Target, an Hpt domain-containing protein from a Planctomycetales bacterium: MTTTTTDAPIYSTLADDPDWAELVEMFVDDVPDRIATIEHSYTSGDRESLRRVAHQLKGAAGSYGFDSVTDVAAQLERAIDTAEPADVIDQATERLIATCQRLRSGTPQ

Starting minibinder: NYSFKYYIKKYLRILRAIAAGEIDAEDEAEEFEVEDDDINFALQPIKKKFKKLEKEQKKKKKKQ

Here is the predicted structure of the unmutated complex.
Amino acid sequence: MTTTTTDAPIYSTLADDPDWAELVEMFVDDVPDRIATIEHSYTSGDRESLRRVAHQLKGAAGSYGFDSVTDVAAQLERAIDTAEPADVIDQATERLIATCQRLRSGTPQ
Amino acid sequence: NYSFKYYIKKYLRILRAIAAGEIDAEDEAEEFEVEDDDINFALQPIKKKFKKLEKEQKKKKKKQ
Repeated sequence: MTTTTTDAPIYSTLADDPDWAELVEMFVDDVPDRIATIEHSYTSGDRESLRRVAHQLKGAAGSYGFDSVTDVAAQLERAIDTAEPADVIDQATERLIATCQRLRSGTPQ
Repeated sequence: NYSFKYYIKKYLRILRAIAAGEIDAEDEAEEFEVEDDDINFALQPIKKKFKKLEKEQKKKKKKQ
């Protein structure tokens, strides 16, 4: 059987640093609340709120060693800022949520 | 320059000193008040940890 996965866990680049490991865990523990905010802003049609949470995740996620989230959050923020069509914003929102769902604390293995 | 990484290291040192009983969490509460909304969003996990340590210190003081 093939073992291709697009939803593989994402670990922080800082997770093996003893100073950061606990902080990364606390960030990951908050992720379900961040996803809920993204989903609420999206379904309510509140583009300002959706942009704001994307902007905030772009800044915070990289600091906790999750550059993958920074990248997809920046894509969503940019899509809103440039008034891209709804299907572009829909896809960018979905990618951000899917990436956030893959975040894990700790180290691989 | 005030990078977010520098803020994290500062607060981690404070949190560790509180956990070790070297300083009082009540004396440090103002250090965690930051006006920038983007920085506050990024600091929420650290603020939650600070509040937990403050609560634990208050319990120890009442039992002593």

The target's site is largely helical. It offers hydrophobic side chains (Trp20, Leu23, Met26, Phe27, Tyr64), small residues (Gly59, Ala60, Ser63) and charges (Asp19, Glu22, Asp30, Arg34). The binder meets it with helices 1 and 3.

All structures and binding effects here, however plausible, are computed rather than measured. Each variant mutates the binder and is compared with the parent sequence, the best so far.

## Variant 1

Serine goes in place of Ala42, in helix 3, which touches target Ala60 and hydrogen-bonds through its backbone to Tyr64. Under this mutation, predicted affinity holds steady. Both contacts survive, so a small hydroxyl apparently fits.

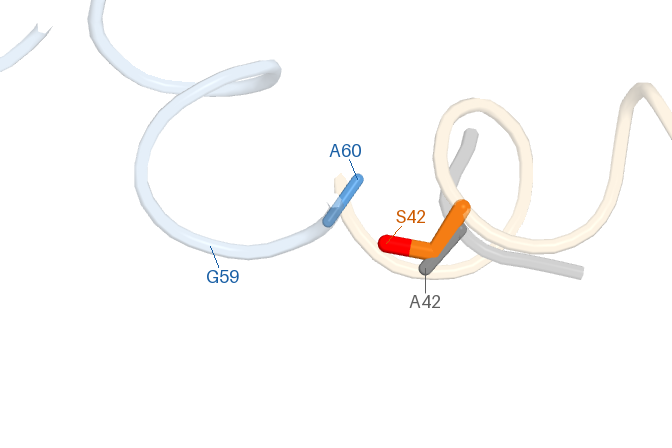
Serine in place of Ala42 near Gly59 and Ala60, with old side chains gray, new ones orange and target residues blue. The close-ups each come from a single predicted structure, whose polar contacts are dashed; the discussion ignores those that don't recur across predictions.

## Variant 2

Histidine in place of Asp38 accompanies serine in place of Phe41. The aspartate hydrogen-bonds to target His55; the ring lies against Arg34, Gln56, Leu57 and Ala60. For this variant, modelled binding strength shrinks. Its pose is uncertain, but either loss could matter.

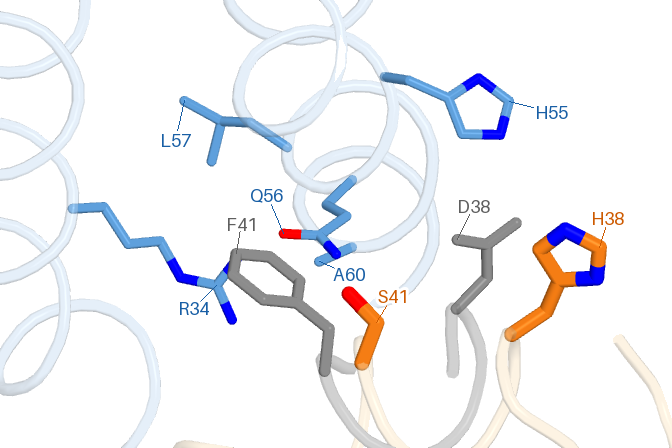
Histidine at 38 and serine at 41, near target His55, Gln56 and Ala60.

## Variant 3

Glutamine goes in place of Phe4, which meets target Ser63 and Tyr64 from helix 1, and tyrosine in place of Ala42, beside Ala60. With both installed, the design is predicted to bind equivalently. No reliable pose explains this tolerance.

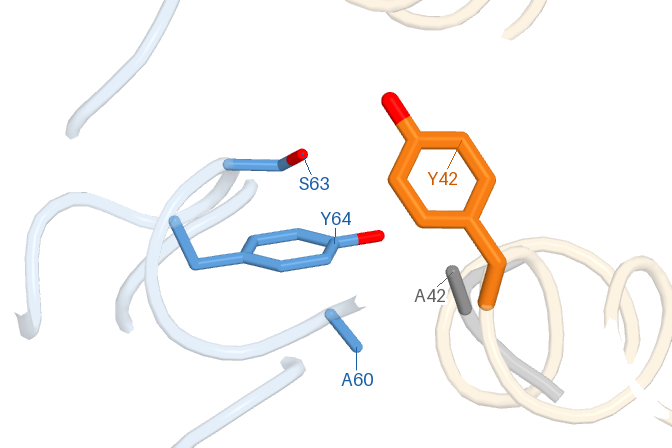
Tyrosine at 42, near target Ala60, Ser63 and Tyr64.

## Variant 4

Tryptophan in place of Ala42, beside target Ala60, joins tyrosine in place of Pro45, which rests on Met26 and Phe27. Under these mutations, computed affinity goes down. Two large rings may crowd the interface, though the pose is unresolved.

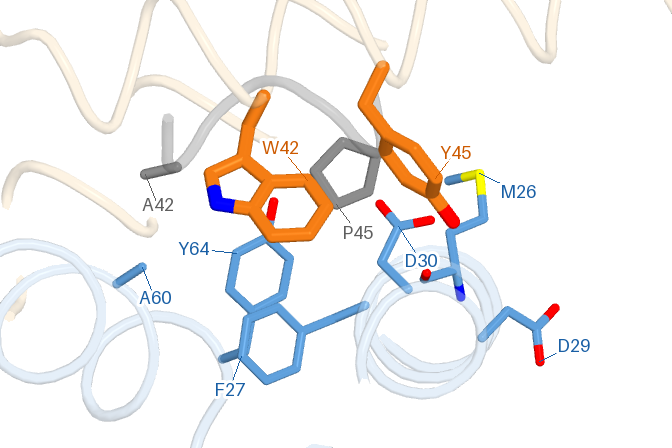
Tryptophan at 42 and tyrosine at 45, overlaid on the parent's pose near target Met26, Phe27 and Ala60.

## Variant 5

Tryptophan goes in place of Leu12 and lysine in place of Ile46. Both originals touch target Leu23, and Leu12 also reaches Asp19. For this pair, predicted binding weakens. Without a dependable pose, added bulk and a buried charge are both suspects.

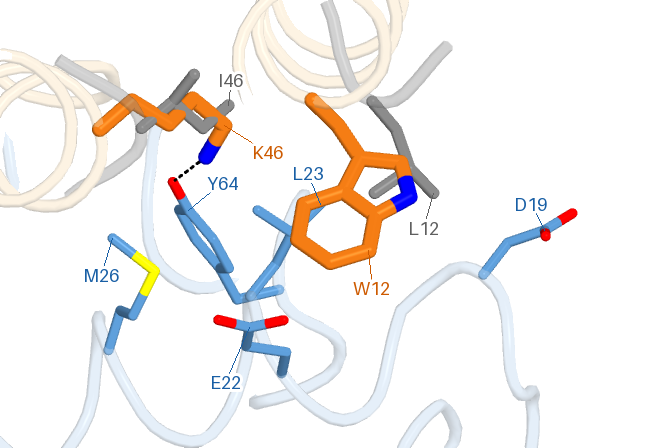
Tryptophan at 12 and lysine at 46, near target Asp19 and Leu23.

## Variant 6

Asparagine goes in place of Pro45, over target Met26 and Phe27. With it installed, the binder should prove equivalent in the model. Its placement is unclear, but proline seems dispensable in this parent.

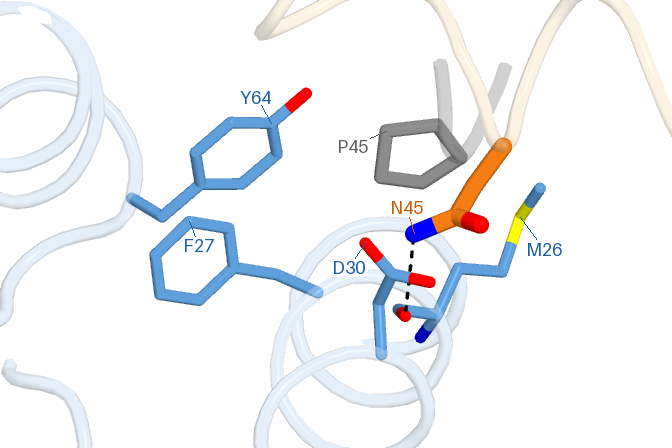
Asparagine at 45, near target Met26 and Phe27.

## Variant 7

Leucine in place of Phe41, the ring against target Gln56 and Leu57, accompanies valine in place of Lys49, which touches Met26. Under both, expected affinity falls. The pose is uncertain; smaller side chains may cover less surface.

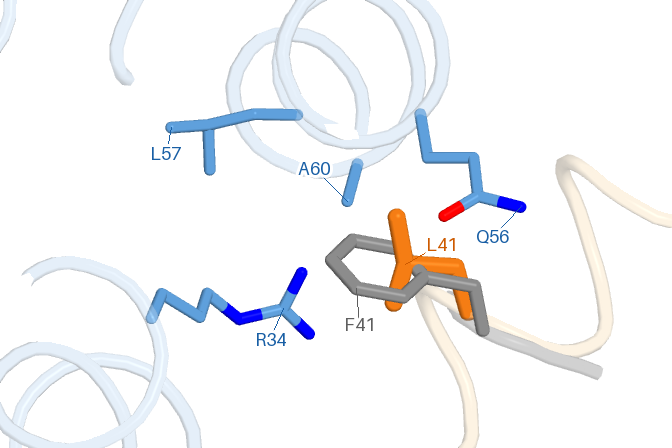
Leucine at 41, near target Arg34, Gln56 and Leu57.

## Variant 8

Methionine goes in place of Pro45 and tyrosine in place of Lys49, both neighbors of target Met26. For this variant, computed binding strength drops. No trustworthy pose shows which mutation is responsible.

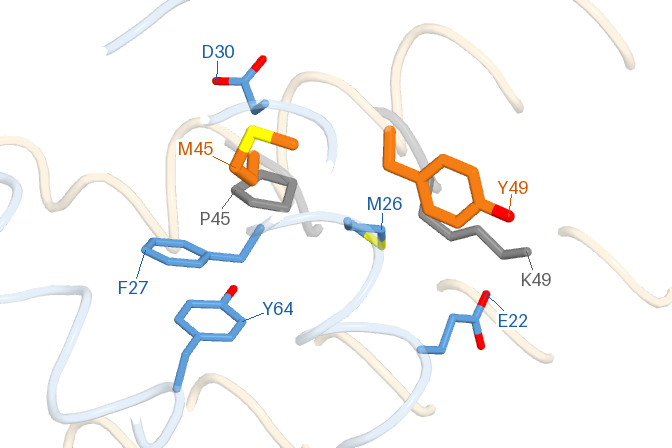
Methionine at 45 and tyrosine at 49, near target Met26 and Phe27.

## Variant 9

Phenylalanine goes in place of Lys49, against target Met26. With the ring installed, predicted binding is equivalent. The contact remains, suggesting it needs a hydrocarbon surface more than a charge.

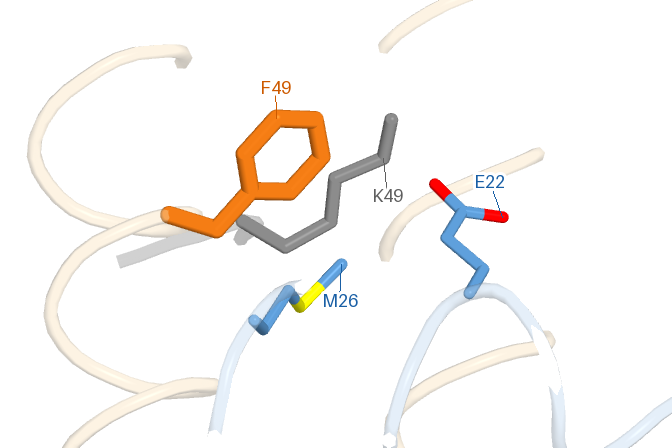
Phenylalanine at 49, near target Glu22 and Met26.

## Variant 10

Tyrosine goes in place of Phe4, which lies on target Ser63 and Tyr64. Under this mutation, predicted affinity rises sharply, and the variant becomes the parent sequence.

The ring now rests on Gly59, whose lack of a side chain leaves room for a flat partner. Along helix 1, Lys5 gains target Ser63, Ile8 gains Tyr64, and Lys9 gains Asp19. The hydroxyl has no evident hydrogen-bond partner, so the benefit probably comes from reseating the helix.

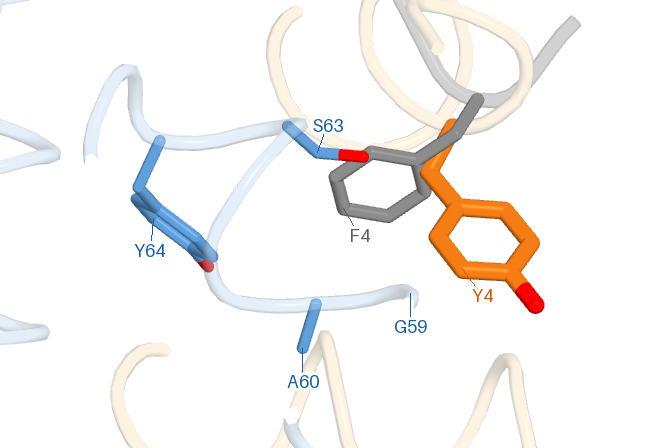
Tyrosine at 4, near target Gly59, Ser63 and Tyr64.

## Variant 11

Serine goes in place of Asn1, a loop residue without steady contacts, and glutamate in place of Gln44, now only grazing target Asp30. For this variant, modelled binding strength grows, and both mutations are kept. Ser1 finds no steady partner, while Glu44 brushes Asp30 and Arg34. Attraction to the arginine is conceivable, but these contacts explain little.

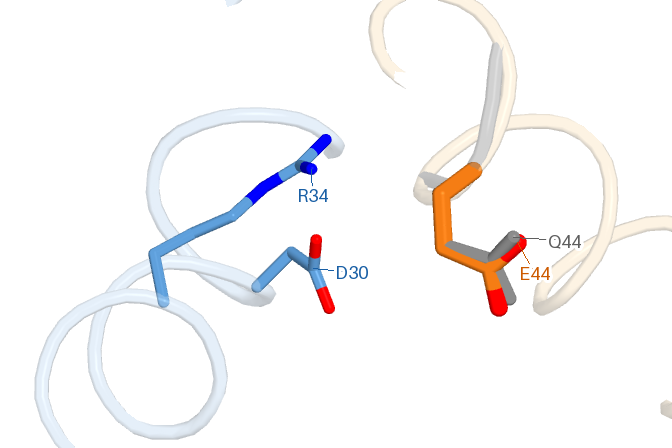
Glutamate at 44, near target Asp30 and Arg34.

## Variant 12

Leucine goes in place of Ile8, which touches target Trp20, Leu23 and Tyr64, and methionine in place of Phe41, which spans Arg34, Val53, Gln56, Leu57 and Ala60. With both installed, the binder is predicted to be far inferior.

Leu8 misses Tyr64, Met41 shifts to His55, Gln56 and Gly59, and binder Lys9 loses its salt bridge to Asp19. Shape seems to matter beyond hydrophobicity, though either mutation could be responsible.

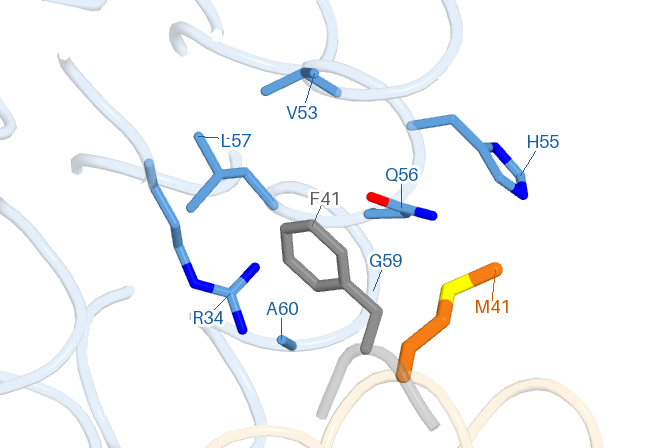
Methionine at 41, near target His55, Gln56 and Gly59.

## Variant 13

Glutamine returns in place of Glu44, which skims target Asp30 and Arg34. Under this reversal, computed affinity holds steady, and the parent keeps glutamate. Gln44 grazes only Asp30. The charge seems unimportant, hinting that Ser1 contributed to the earlier gain.

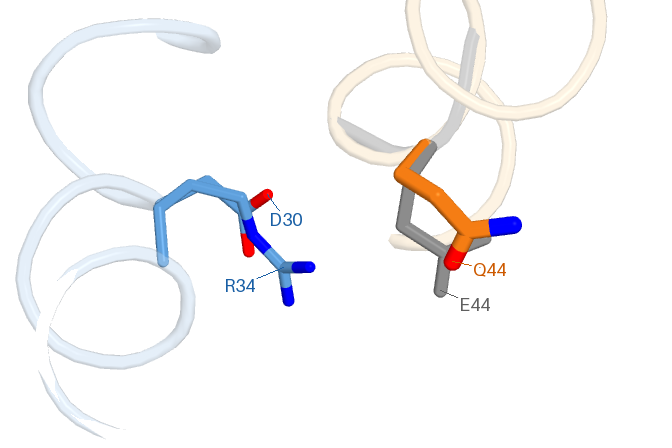
Glutamine at 44, near target Asp30 and Arg34.

## Variant 14

Arginine goes in place of Leu12, against target Asp19, Glu22 and Leu23, and glycine in place of Asp37, whose backbone hydrogen-bonds to Gln56. For this pair, predicted binding weakens greatly.

Arg12 touches Asp19 and Leu23 without forming a salt bridge, Gly37 loses the hydrogen bond, and binder Lys9 leaves Asp19. Charge beside Leu23 may be costly, and glycine may loosen helix 3.

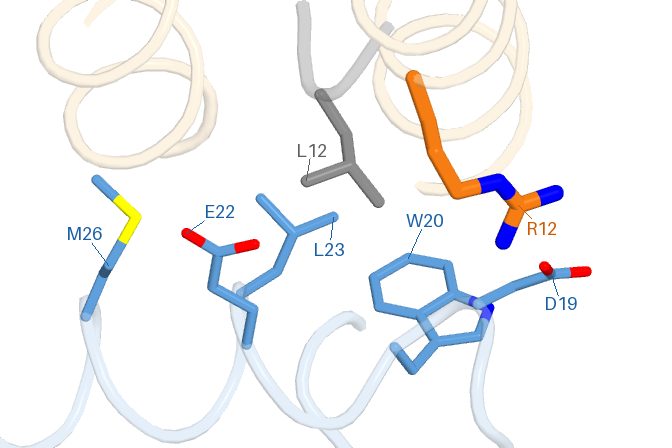
Arginine at 12, near target Asp19, Glu22 and Leu23.

## Variant 15

Asparagine goes in place of Lys9, the salt-bridge partner of target Asp19. With it installed, the modelled binder proves far inferior.

Short and neutral, Asn9 makes no steady contact. Binder Lys5 also loses Trp20 and Ser63, and Ile8 loses Leu23. A new bridge from binder Lys49 to Glu22 does not compensate, suggesting that Lys9 anchors helix 1.

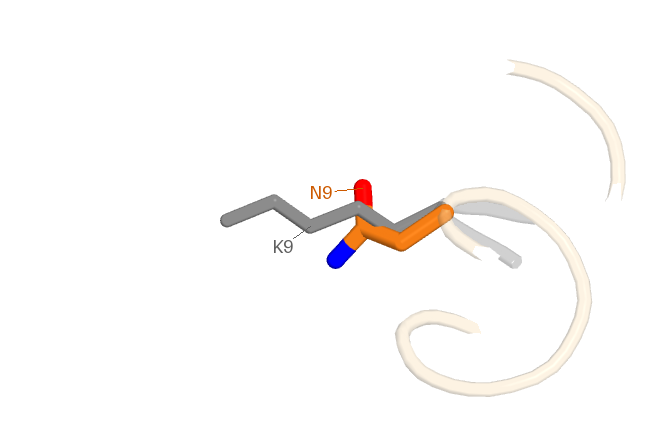
Asparagine at 9, with the old binder overlaid on the new pose and no target residue close enough to draw.

## Variant 16

Methionine alone goes in place of Pro45, which now touches target Met26, Phe27 and Asp30. Under this mutation, expected affinity plunges. The pose is unresolved, but since asparagine was tolerated earlier and tyrosine appeared in a weaker variant, space is probably limited.

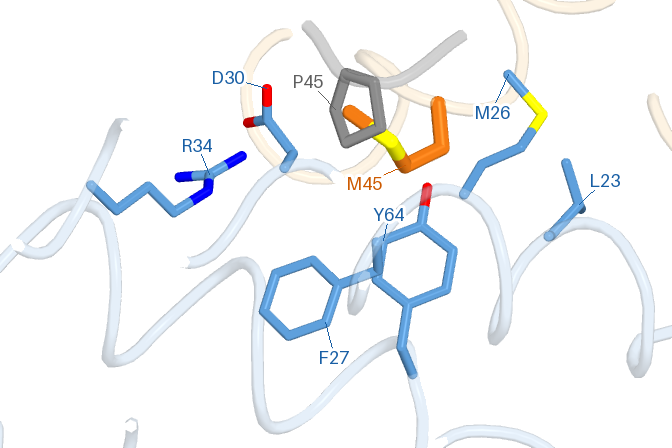
Methionine at 45, near target Met26, Phe27 and Asp30.

## Variant 17

Glutamine goes in place of Lys5, which touches target Leu14, Trp20 and Ser63, and tyrosine in place of Lys49, on Met26. For this variant, predicted binding strength grows, and both mutations enter the parent sequence.

Gln5 keeps Trp20 and hydrogen-bonds to the Ser63 backbone. Tyr49 stays on Met26, which binder Ile46 gains and Leu15 loses. The hydrogen bond is a plausible cause, since a ring at 49 was neutral earlier, but neither mutation is tested alone.

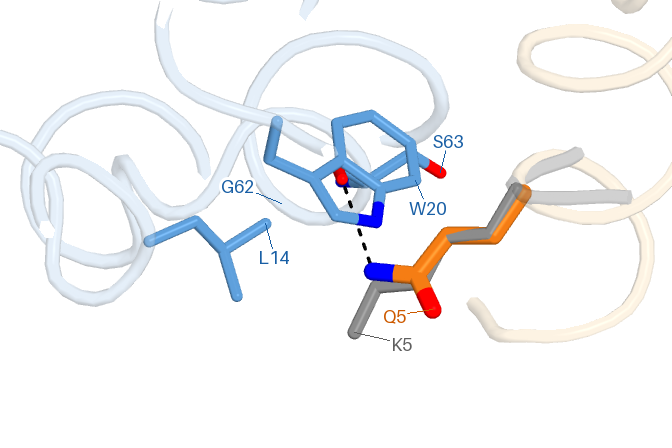
Glutamine at 5, near target Trp20 and Ser63.

## Variant 18

Tyrosine goes in place of Ile8, amid target Trp20, Leu23 and Tyr64, and glutamate in place of Asp37, backbone-bonded to Gln56. With both installed, the binder is expected to prove far inferior.

Tyr8 additionally reaches Ser63, but Gln5 loses its hydrogen bond there and Glu37 only grazes Gln56. The ring may displace its neighbor, though the mutation at 37 could also be responsible.

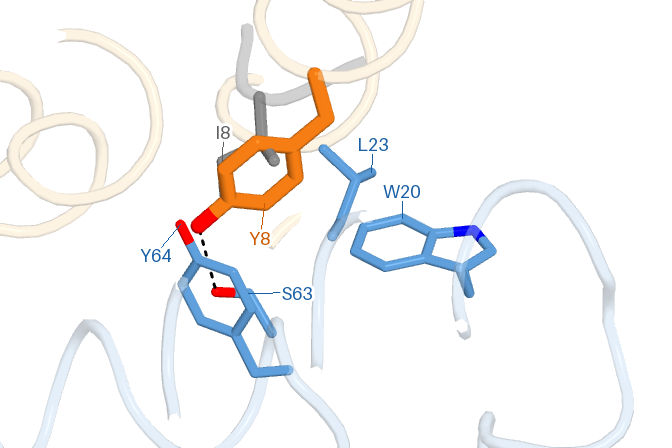
Tyrosine at 8, near target Trp20, Leu23, Ser63 and Tyr64.

## What the target wants

The best design is variant 17: SYSYQYYIKKYLRILRAIAAGEIDAEDEAEEFEVEDDDINFALEPIKKYFKKLEKEQKKKKKKQ

It carries Ser1, Tyr4, Gln5, Glu44 and Tyr49, and is predicted to bind far better than the start, with a confidently modelled interface.

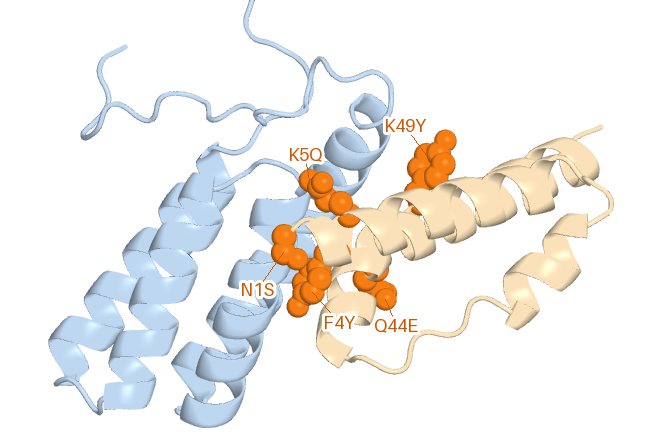
The final complex, with target pale blue, binder pale orange and mutated side chains as orange spheres.

On helix 1, the predictions most clearly favor tyrosine at 4, over target Gly59 and Ala60, and lysine at 9, paired with Asp19. The best design also has glutamine at 5, bonded to the Ser63 backbone, and aliphatic Ile8 and Leu12 covering Leu23.

On helix 3, they favor a compact residue at 45, against target Met26 and Phe27. Paired mutations suggest keeping Phe41 against Leu57 and Ala60, Ile46 on Leu23, and Asp37 and Asp38 bonded to Gln56 and His55. Positions 44 and 49 look more permissive.

The predictions argue against removing the Asp19 salt bridge or placing a long side chain at 45 and, less conclusively, against reshaping positions 8 and 41 or putting charge beside target Leu23.